This review concerns an antibody Fv, a VH paired with a VL, raised against a DUF4242 domain-containing protein from Mycolicibacterium. The sequence used may be only one domain of that protein.

Target sequence: MGDGRSATNFLAEWYLADLAEATVDDITTRIRTATEVTTAEGAPIRLVATLAVPSDEVLYGVFDAASSDAVVAACLRAGFPQQRLSCDVLTRFASGAA

Starting design, VH and VL: VH: QVQLVQSGGGLVQPGGSLRVSCAASGFTFSKYFMDWVRQAPGKGFEWVGRSGIKPNNYTTEYAASVRGRFTISRHTSEDLLYLELNTVKTEDTAVYFCARFGPFYSPTSSPLIGFDIWGQGTMVTVSS VL: DIQMTQSPSSVSASVGDRVIITCRASQGILSLLAWYQQKPGRAPRLLIYDASKLQSGVPSRFSGRGSGTEFTLTINSLQPEDFATYYCQQLLSYSWTFGGGTKVEIK

Computed backbone of the complex, before any changes:
């Protein structure tokens, strides 16, 4: 049974001070909402996960998207232009996680 | 009052160097991407480069036409943005504008994707 | 790079006219397009962002439409202060390309 998608995951990075849990939740919601808008416009994208490391002042976003353009557009619409975008990212979740 | 005030510029010979400056006031300079955009006489605009924000140590990005020759930097305590033009060519002759790039996240405002504040422009002439 | 093509390159118009300026992208840019006004010897002024959102302080006679590859700036009832050159800019991807400009001149 083949996967109907040929896209790989993308990793966006944001360098942000004061990454409290509520702040991470708010940013995650804004990015997810922006991905829904971007998908509705014909650029499929889904937010897979966010990972916050407050001690490093960094937030990561993992996206499943058709293109890097879709990721850039969603990030801009969320008000958080990414500061780095890595393509062809391999993502694995441990059993029982997300 | 939000504004960008530019200084520097002038005449430089091909192969020479010049610095243009942009002074920011009325906003939190470290939280905005800052860009340089140029306009050759009688022509449209060409993006030159971008300075990132404080959390990523103001990492820079450049147009291919200037990469390796131009340098963007900030004087963070003075809210100054610099463009250093090195190994200049006659095709670098233009008015150079600094511009503030939003989007900037805020709970009370919508993201703005565009250059909402511009400096007045600085003429750089490269001539033998 | 995404190419941005404006048309017309110039237009002659009278006060009170409706003026429509078109911008075409060489590939889809969603709604990530801005419009700027520039008068001679001056810095550009942002009019429209996100294709259709009016910047604060810009008169409501300016409006923007479009998504994907086709965009328009409309000036309803041209005023004397609107004689200027207008530029579009894509804000999706690297090089953030500007259109070639449309000069609006007094007839």
């Amino acid at each position: 049974m083949g996967d109907g998608r040929s896209a790989t995951n993308f990793l966006a990075e944001w360098y942000l001070a004061d990454l409290a849990e509520a702040t991470v939740d708010d940013i995650t919601t804004r990015i997810r909402t922006a991905t829904e808008v971007t998908t509705a416009e014909g650029a499929p994208i889904r937010l897979v996960a966010t990972l916050a490391v407050p001690s490093d002042e960094v937030l990561y976003g993992v996206f499943d998207a058709a293109s890097s353009d879709a990721v850039v557009a969603a990030c801009l619409r969320a008000g958080f232009p990414q500061q780095r975008l890595s393509c062809d990212v391999l993502t694995r979740f441990a059993s029982g996680a997300a | 009052q939000v504004q960008l005030v530019q200084s520097g510029g002038g005449l430089v010979q091909p192969g020479g160097s010049l610095r243009v400056s942009c002074a920011a006031s009325g906003f939190t300079f470290s939280k905005y991407f800052m860009d340089w955009v140029r306009q050759a006489p009688g022509k449209g605009f060409e993006w030159v480069g971008r300075s990132g924000i404080k959390p990523n140590n103001y990492t820079t990005e450049y147009a291919a036409s200037v990469r390796g020759r131009f340098t963007i930097s900030r004087h963070t305590s003075e809210d100054l943005l610099y463009l250093e033009l090195n190994t200049v060519k006659t095709e670098d002759t233009a008015v150079y504008f600094c511009a503030r790039f939003g989007p900037f996240y805020s709970p009370t405002s919508s993201p703005l994707i565009g250059f909402d504040i511009w400096g007045q422009g600085t003429m750089v002439t490269v001539s033998s | 790079d995404i190419q941005m093509t404006q048309s017309p390159s110039s237009v002659s118009a009278s006060v009170g006219d409706r003026v429509i300026i078109t911008c075409r992208a060489s590939q889809g840019i969603l709604s990530l397009l801005a419009w700027y006004q520039q008068k001679p010897g001056r810095a550009p002024r942002l009019l429209i962002y996100d294709a259709s959102k009016l910047q604060s302080g810009v008169p409501s006679r300016f409006s923007g439409r479009g998504s994907g590859t086709e965009f328009t700036l409309t000036i309803n009832s041209l005023q004397p202060e609107d004689f200027a050159t207008y530029y579009c800019q894509q804000l999706l991807s690297y090089s953030w390309t500007f259109g070639g400009g449309t000069k609006v001149e007094i007839k």

Residues are numbered straight along each chain. The starting design sits over a patch built from target helices, strands and the loop around Gly79 to Pro81. VH covers much of it with CDR-H3: Phe101 and Ile113 lie against target Leu76, Pro103 reaches Leu76, Gly79 and Pro81, Pro111 sits by Arg77 and Gly79, and Tyr105 hydrogen-bonds to Asp26 while touching Arg30 and Phe80. Phe33 in CDR-H1 meets Pro81, and Asn56 in CDR-H2 meets Gln83. VL holds the other side, with Leu30, Ser31 and Leu32 of CDR-L1 near Ala43, Arg77 and Ala73, and Leu92 of CDR-L3 against Asp69.

Every structure here, and every verdict on whether a substitution helps or hurts binding, is computed; nothing has been measured. "The template" means the best design so far, and each variant is built on it and compared with it.

## Trial 1: VH Pro111Phe

The variant VH Pro111Phe is predicted to bind less tightly than the template, so the template stays as it is. Pro111 sits late in CDR-H3, against target Arg77 and Gly79. With phenylalanine there, the model finds no placement it can trust, so there are no new contacts to read. A likely reason is that the substitution gives up proline's compact, rigid ring for a larger, more mobile side chain.

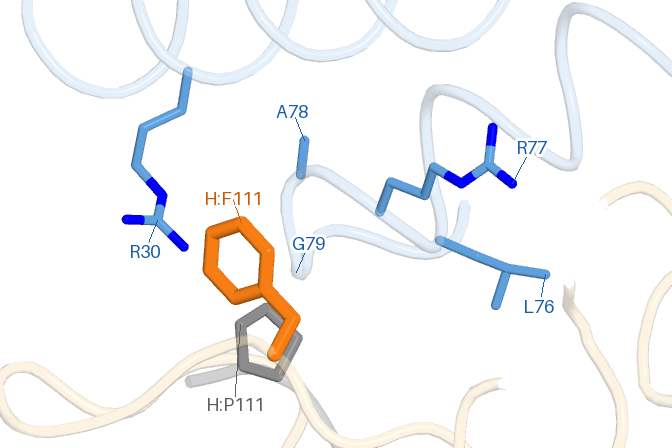
VH Pro111Phe laid onto the earlier design's pose, with the old side chain in gray, the new one in orange, and target Arg30, Leu76, Arg77, Ala78 and Gly79 in blue. Throughout, dashed lines are the polar contacts of just the one model drawn; the description keeps to bonds found in a majority of the models.

## Trial 2: VL Ser31Asp

Assuming the binder acquires VL Ser31Asp, its complex with the target is expected to be much less stable. The template is unchanged. Ser31, in CDR-L1, hydrogen-bonds to target Arg77. An acid might seem a better partner for that arginine, yet the variant has no dependable pose. Target Glu41 is also close by, and repulsion between two negative charges may outweigh any attraction to Arg77.

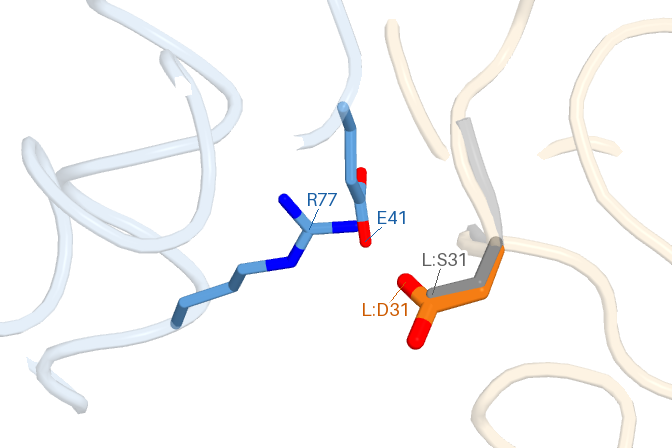
VL Ser31Asp laid onto the earlier design's pose, beside target Glu41 and Arg77.

## Trial 3: VH Phe33Ile/Asn56Glu

Binding after VH Phe33Ile/Asn56Glu is predicted to be stronger, and the pair becomes part of the template. Ile33 in CDR-H1 keeps the contact with target Pro81 that Phe33 had. In CDR-H2, Asn56 touches only Gln83, whereas Glu56 touches Tyr15 as well. Elsewhere, VH Tyr105 now reaches target Ile27, and the backbone of VH Ser109 hydrogen-bonds to Arg30. The longer reach of glutamate may contribute, but the two substitutions arrive together and their shares cannot be separated.

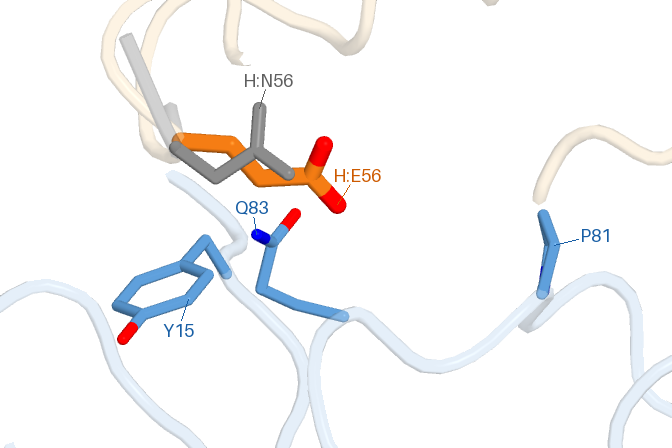
VH Asn56Glu, with target Tyr15, Pro81 and Gln83.

## Trial 4: VH Glu56Ser/VL Leu32Tyr

Introduced into the template, VH Glu56Ser/VL Leu32Tyr produces a large predicted loss in binding, and neither substitution is kept. Glu56 rests against target Tyr15 and Gln83, and serine is too short to cover the same ground. Leu32, in CDR-L1, lies against the small Ala73, where tyrosine brings extra bulk and a polar group. Either change could be to blame; without a reliable pose, the model does not say which.

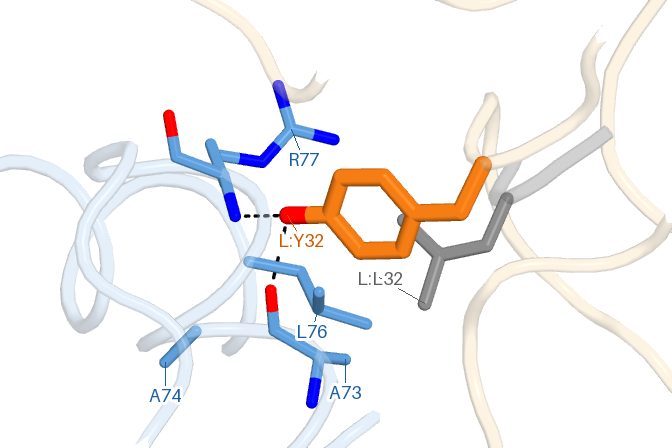
VL Leu32Tyr, with target Ala73, Ala74, Leu76 and Arg77.

## Trial 5: VH Pro111Glu

The variant VH Pro111Glu is predicted to bind far less tightly than the template, which stands. Pro111 still lies against target Arg77 and Gly79. Glutamate could in principle pair with Arg77, but the model gives no trustworthy arrangement in which it does. As with phenylalanine at this position, the rigid ring is lost, and that may matter more than the added charge.

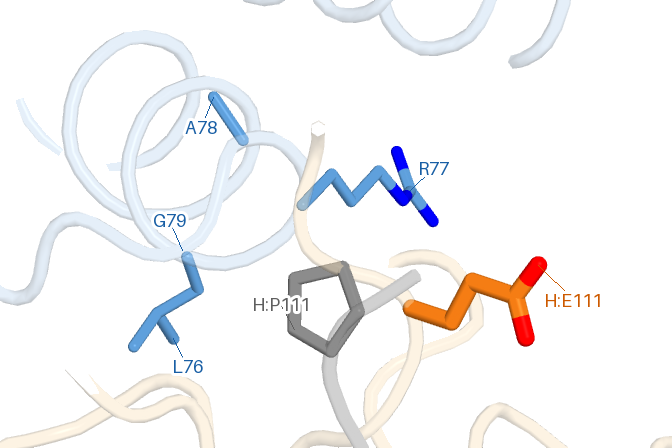
VH Pro111Glu laid onto the earlier design's pose, near target Leu76, Arg77, Ala78 and Gly79.

## Trial 6: VH Tyr105Ser

Assuming the binder acquires VH Tyr105Ser, the complex is expected to be much less stable, so Tyr105 remains in the template. This CDR-H3 tyrosine touches target Leu16, Asp26, Ile27, Arg30 and Phe80, hydrogen-bonds to Asp26, and pairs backbone to backbone with Gly79. Ser105 keeps only a marginal contact with Arg30. The whole binder shifts: VH Ile53 meets Phe80 and VH Phe104 meets Gly79, but VH Pro55 leaves Tyr15, VH Pro103 leaves Leu76, and VH Glu56 trades Gln83 for Leu16. Serine has no aromatic ring to fill the space, which probably explains much of the loss.

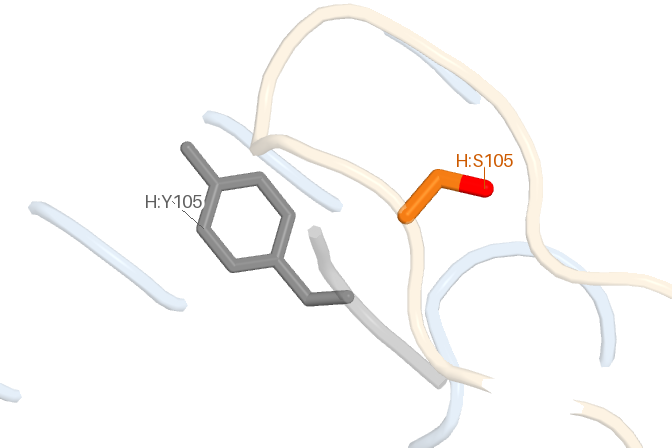
VH Tyr105Ser, with the old binder laid onto the new pose and no target residue close enough to be drawn.

## Trial 7: VL Ser31Met

Binding after VL Ser31Met is predicted to be much weaker, and serine is retained. In the current template, Ser31 hydrogen-bonds to both Glu41 and Arg77 of the target. Methionine is larger and its side chain is a poor hydrogen-bonding partner, so it probably leaves two charged residues unsatisfied. The variant's pose is too uncertain to show what replaces those bonds.

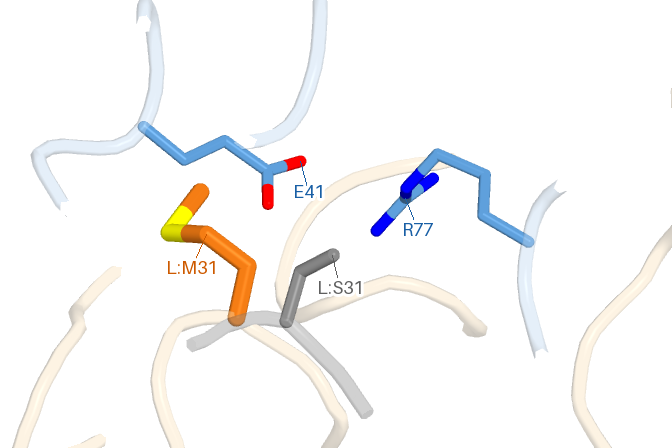
VL Ser31Met, beside target Glu41 and Arg77.

## Trial 8: VH Phe104Arg/VL Leu32Ile

Introduced into the template, VH Phe104Arg/VL Leu32Ile produces a large predicted gain in binding, and both substitutions are carried forward. The direct contacts hardly change. Residue 104, in CDR-H3, only grazes target Gly79 before and after, and Ile32 meets Ala73 just as Leu32 did. Nearby, VH Pro55 picks up Ala17, while VL Leu30 exchanges Glu41 for Asp69. These small shifts do not account for so large a gain, nor do they show which substitution earns it.

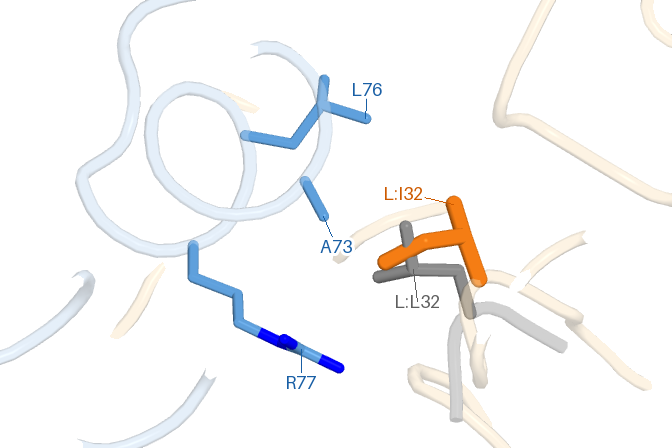
VL Leu32Ile, with target Ala73, Leu76 and Arg77.

## Trial 9: VH Ile33Leu/VL Ile32Ala

The variant VH Ile33Leu/VL Ile32Ala is predicted to bind far less tightly than the template, and both isoleucines stay. VH Ile33 lies against target Pro81, and VL Ile32 against Ala73. Leucine is as greasy and as large as isoleucine, whereas alanine removes most of the side chain, so lost hydrophobic contact at VL 32 is the more obvious suspect. That remains a guess, since the pair is not separated and the pose is unreliable.

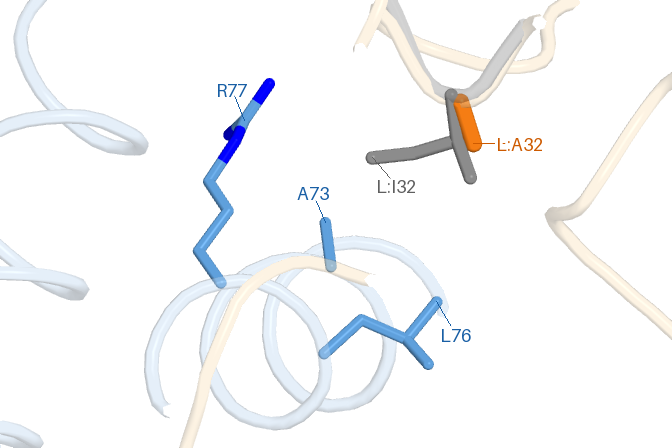
VL Ile32Ala laid onto the earlier design's pose, near target Ala73, Leu76 and Arg77.

## Trial 10: VH Pro111Gln/VL Ile32Phe

Assuming the binder acquires VH Pro111Gln/VL Ile32Phe, the complex is expected to be much less stable, and the template is kept. Pro111 now touches target Arg77, Ala78 and Gly79, while Ile32 rests on Ala73. Glutamine is flexible and polar where proline is rigid, and phenylalanine is bulkier than isoleucine. Either could upset the fit, and the model offers no firm pose to choose between them.

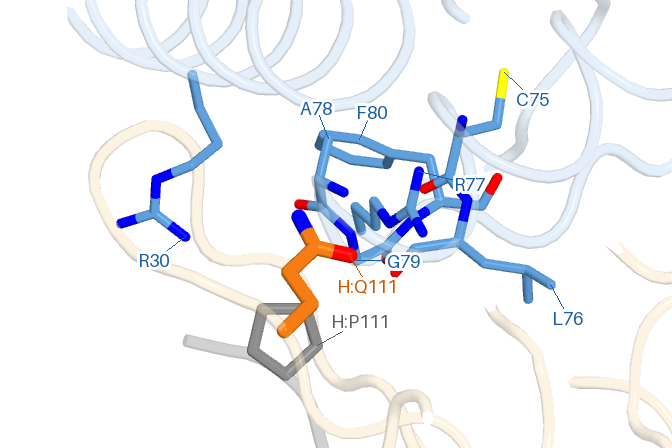
VH Pro111Gln laid onto the earlier design's pose, with target Arg30, Cys75, Leu76, Arg77, Ala78, Gly79 and Phe80.

## Trial 11: VL Ile32Val

Binding after VL Ile32Val is predicted to be much weaker, so Ile32 stays in the template. The substitution stands alone, which makes it informative: valine is isoleucine with one carbon fewer, equally hydrophobic and similarly branched. Ile32 touches target Ala73, and the variant loses any dependable placement. The shorter side chain may leave a gap, although one missing carbon seems a modest cause for so large a drop.

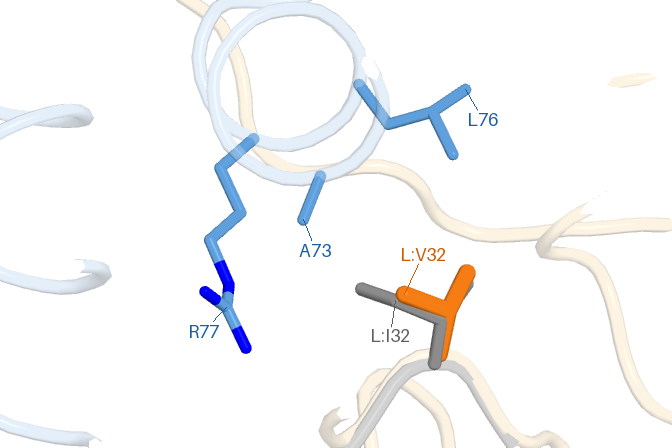
VL Ile32Val laid onto the earlier design's pose, near target Ala73, Leu76 and Arg77.

## Trial 12: VH Arg104Leu/VL Leu92Ala

Introduced into the template, VH Arg104Leu/VL Leu92Ala produces a large predicted loss in binding, and neither is adopted. Arg104 merely brushes target Gly79, but Leu92, in CDR-L3, lies against Asp69 and Val72. Cutting leucine back to alanine removes hydrophobic surface there, a plausible source of the loss. The effect of leucine at VH 104 remains unknown.

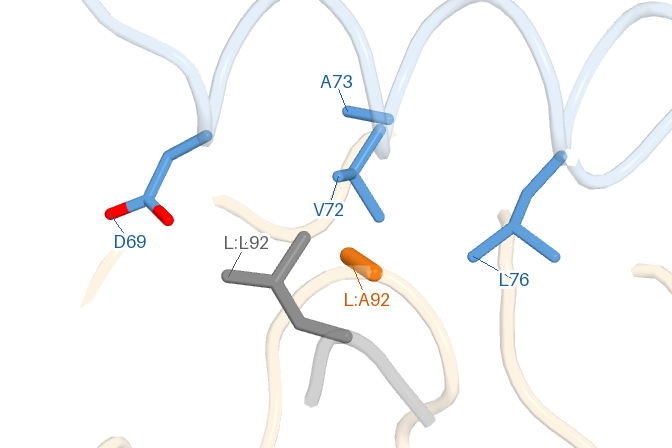
VL Leu92Ala, with target Asp69, Val72, Ala73 and Leu76.

## Trial 13: VL Ser31Glu/Ile32Gln

The variant VL Ser31Glu/Ile32Gln is predicted to bind far less tightly than the template, which is unchanged. Ser31 hydrogen-bonds to target Glu41 through both backbone and side chain, and to Arg77 through its side chain. Ile32 sits on Ala73. Glutamate would place a negative charge near Glu41, and glutamine a polar group where a hydrophobic one sits. Both look unfavorable, but the shares cannot be divided.

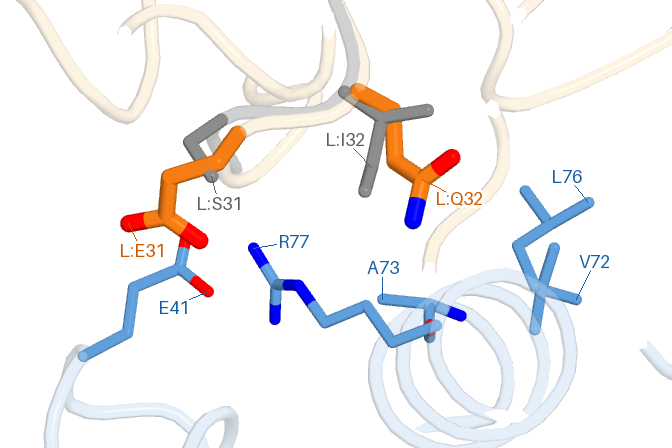
VL Ser31Glu/Ile32Gln laid onto the earlier design's pose, with target Glu41, Val72, Ala73, Leu76 and Arg77.

## Trial 14: VH Arg104Ser

Assuming the binder acquires VH Arg104Ser, the complex is expected to be more stable, and Ser104 enters the template. Serine grazes target Gly79 no more than arginine did. The differences lie in its neighbors: VH Tyr105 gains Trp14 and a side-chain hydrogen bond to the backbone of Pro81, and VH Pro103 gains Gly79. In exchange, VH Ile33 and Phe101 let go of Pro81, and VH Pro55 lets go of Ala17. The small, uncharged side chain may simply let Tyr105 settle better.

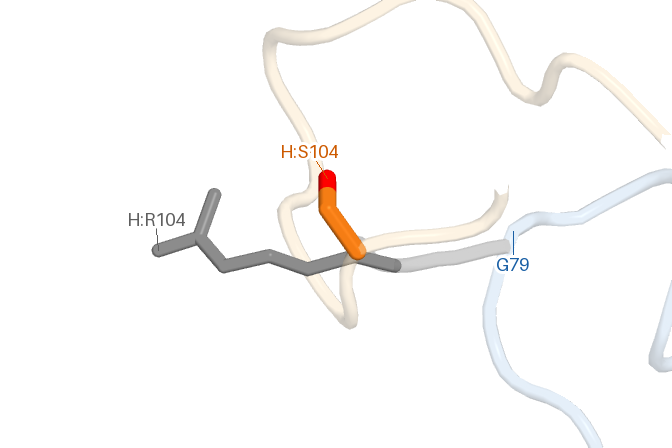
VH Arg104Ser, beside target Gly79.

## Trial 15: VH Ser109Gly/VL Leu30Tyr

Binding after VH Ser109Gly/VL Leu30Tyr is predicted to be weaker, and the template keeps both original residues. Gly109 preserves the backbone hydrogen bond to target Arg30. Leu30 touches only Ala43, whereas Tyr30 touches Ala43, Asp69, Ala70 and Ala73 and hydrogen-bonds to the backbone of Ala70. Yet VH Ser106 loses its backbone hydrogen bond to Arg30, and VL Ser31 loses its bond to Glu41. Those polar losses may outweigh the tyrosine's new contacts.

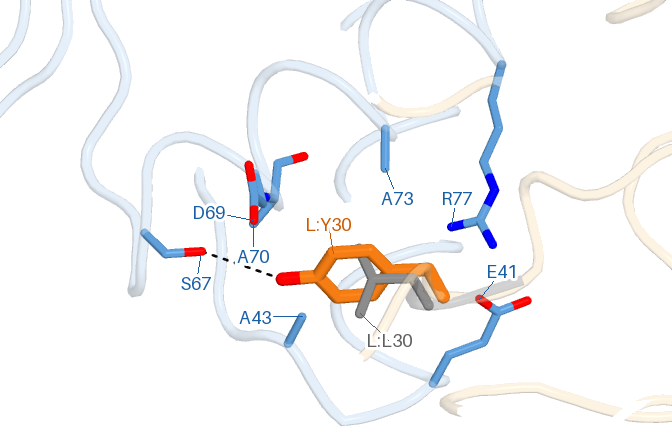
VL Leu30Tyr, with target Glu41, Ala43, Ser67, Asp69, Ala70, Ala73 and Arg77.

## Trial 16: VH Pro111Val/VL Leu91Tyr

Introduced into the template, VH Pro111Val/VL Leu91Tyr produces a large predicted loss in binding, and neither is retained. Pro111 lies against target Arg77, and Leu91, in CDR-L3, just reaches Leu76. Valine is close to proline in size and greasiness but lacks its ring, so lost rigidity may again play a part. The bulkier tyrosine could equally be responsible, and no reliable pose settles the matter.

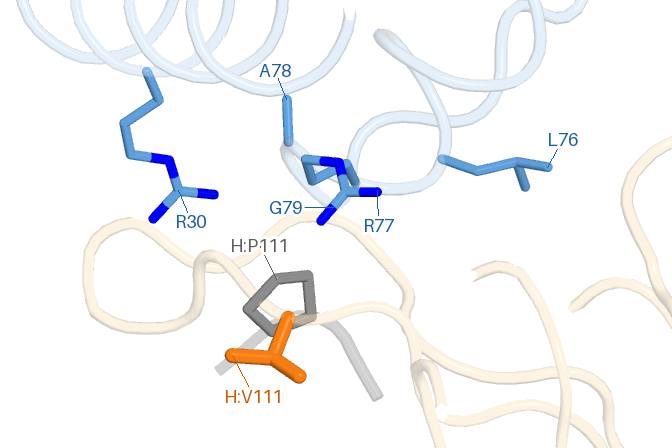
VH Pro111Val, with target Arg30, Leu76, Arg77, Ala78 and Gly79.

## Trial 17: VH Pro111Glu/VL Leu92Phe

The variant VH Pro111Glu/VL Leu92Phe is predicted to bind far less tightly than the template, which holds. Pro111 contacts target Arg77; Leu92 contacts Asp69, Val72 and Ala73. Pro111Glu was already predicted to be strongly harmful on its own in an earlier template, so it may suffice to explain this result. Whether phenylalanine at VL 92 adds to the damage cannot be told.

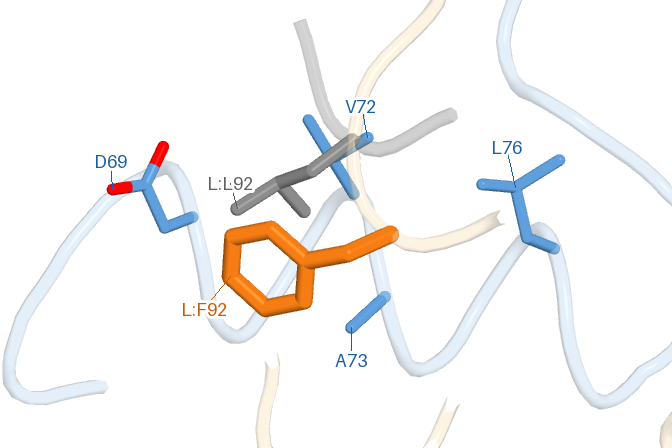
VL Leu92Phe, with target Asp69, Val72, Ala73 and Leu76.

## Trial 18: VH Ser104Tyr/Tyr105Leu

Assuming the binder acquires VH Ser104Tyr/Tyr105Leu, the complex is expected to be much less stable, and the template stays. Tyr105 touches target Trp14, Leu16, Phe80, Pro81 and Gln83, pairs backbone to backbone with Gly79, and hydrogen-bonds to the backbone of Pro81. Leu105 keeps only Phe80. Tyr104 makes slight contact with Arg30 and Gly79, so it does not take over the role. VH Glu56 also loses its hydrogen bond to Gln83, and VH Pro103 its contacts with Gly79 and Pro81. Leucine is hydrophobic but has neither ring nor hydroxyl, a likely part of the loss.

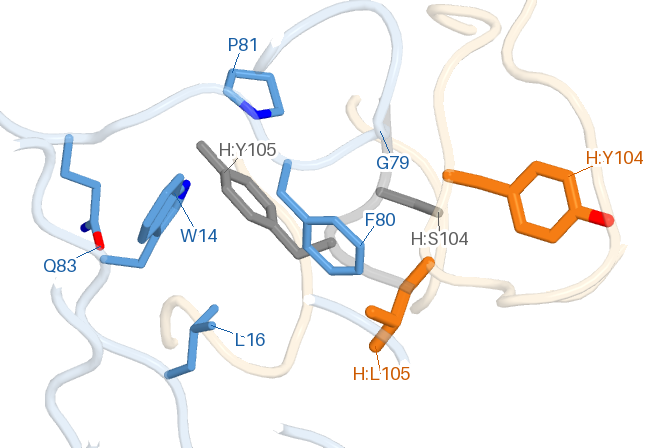
VH Ser104Tyr/Tyr105Leu, with target Trp14, Leu16, Gly79, Phe80, Pro81 and Gln83.

## The best design

The best design is the variant from trial 14. It differs from the start by VH Phe33Ile, Asn56Glu and Phe104Ser and by VL Leu32Ile, and it is predicted to bind far more strongly than the starting design.

Final design, VH and VL: VH: QVQLVQSGGGLVQPGGSLRVSCAASGFTFSKYIMDWVRQAPGKGFEWVGRSGIKPENYTTEYAASVRGRFTISRHTSEDLLYLELNTVKTEDTAVYFCARFGPSYSPTSSPLIGFDIWGQGTMVTVSS VL: DIQMTQSPSSVSASVGDRVIITCRASQGILSILAWYQQKPGRAPRLLIYDASKLQSGVPSRFSGRGSGTEFTLTINSLQPEDFATYYCQQLLSYSWTFGGGTKVEIK

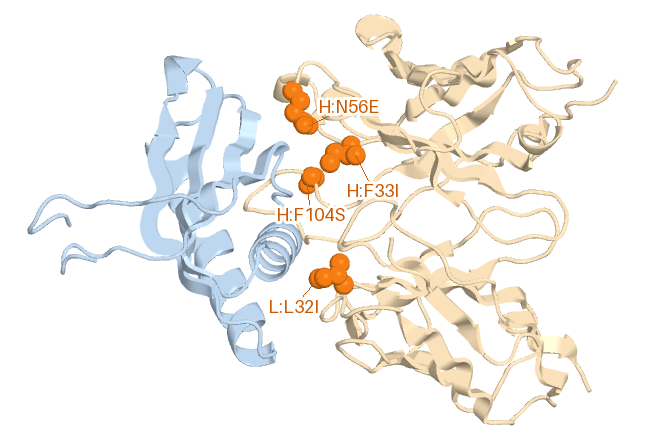
The whole final complex, with the target in pale blue, the binder in pale orange, and the side chains that differ from the start as orange spheres.

## What this target wants from a binder

The predictions favor an aromatic, hydrogen-bonding anchor at VH 105, set among target Trp14, Leu16, Phe80, Pro81 and Gln83. Serine alone there is costly, and leucine fares badly too, though in company with another change. Beside it, VH 104 seems best small: serine improves on arginine in a clean comparison. Glutamate at VH 56 suits Gln83, although it was never tested alone.

VH 111 favors proline. Phenylalanine and glutamate each lose on their own, and glutamine and valine lose in pairs; a rigid ring is the one feature all of them lack.

On the VL side, position 31 wants a small, neutral, hydrogen-bonding residue between Glu41 and Arg77. Aspartate and methionine both fail there, and glutamate fails alongside another change. Position 32 favors isoleucine against Ala73; even valine is predicted to be much worse, while alanine, phenylalanine and glutamine appear only in losing pairs. Leucine at VL 92 looks worth keeping against Asp69, Val72 and Ala73, with less certainty.

Arg77 invites acids, but the predictions advise against adding them at VL 31 or VH 111. The final design already meets Arg77 with a salt bridge from VL Asp50. More contact is not automatically better either, as the VL Leu30Tyr pair suggests: new contacts are best weighed against the hydrogen bonds to Arg30 and Glu41 that they may disturb.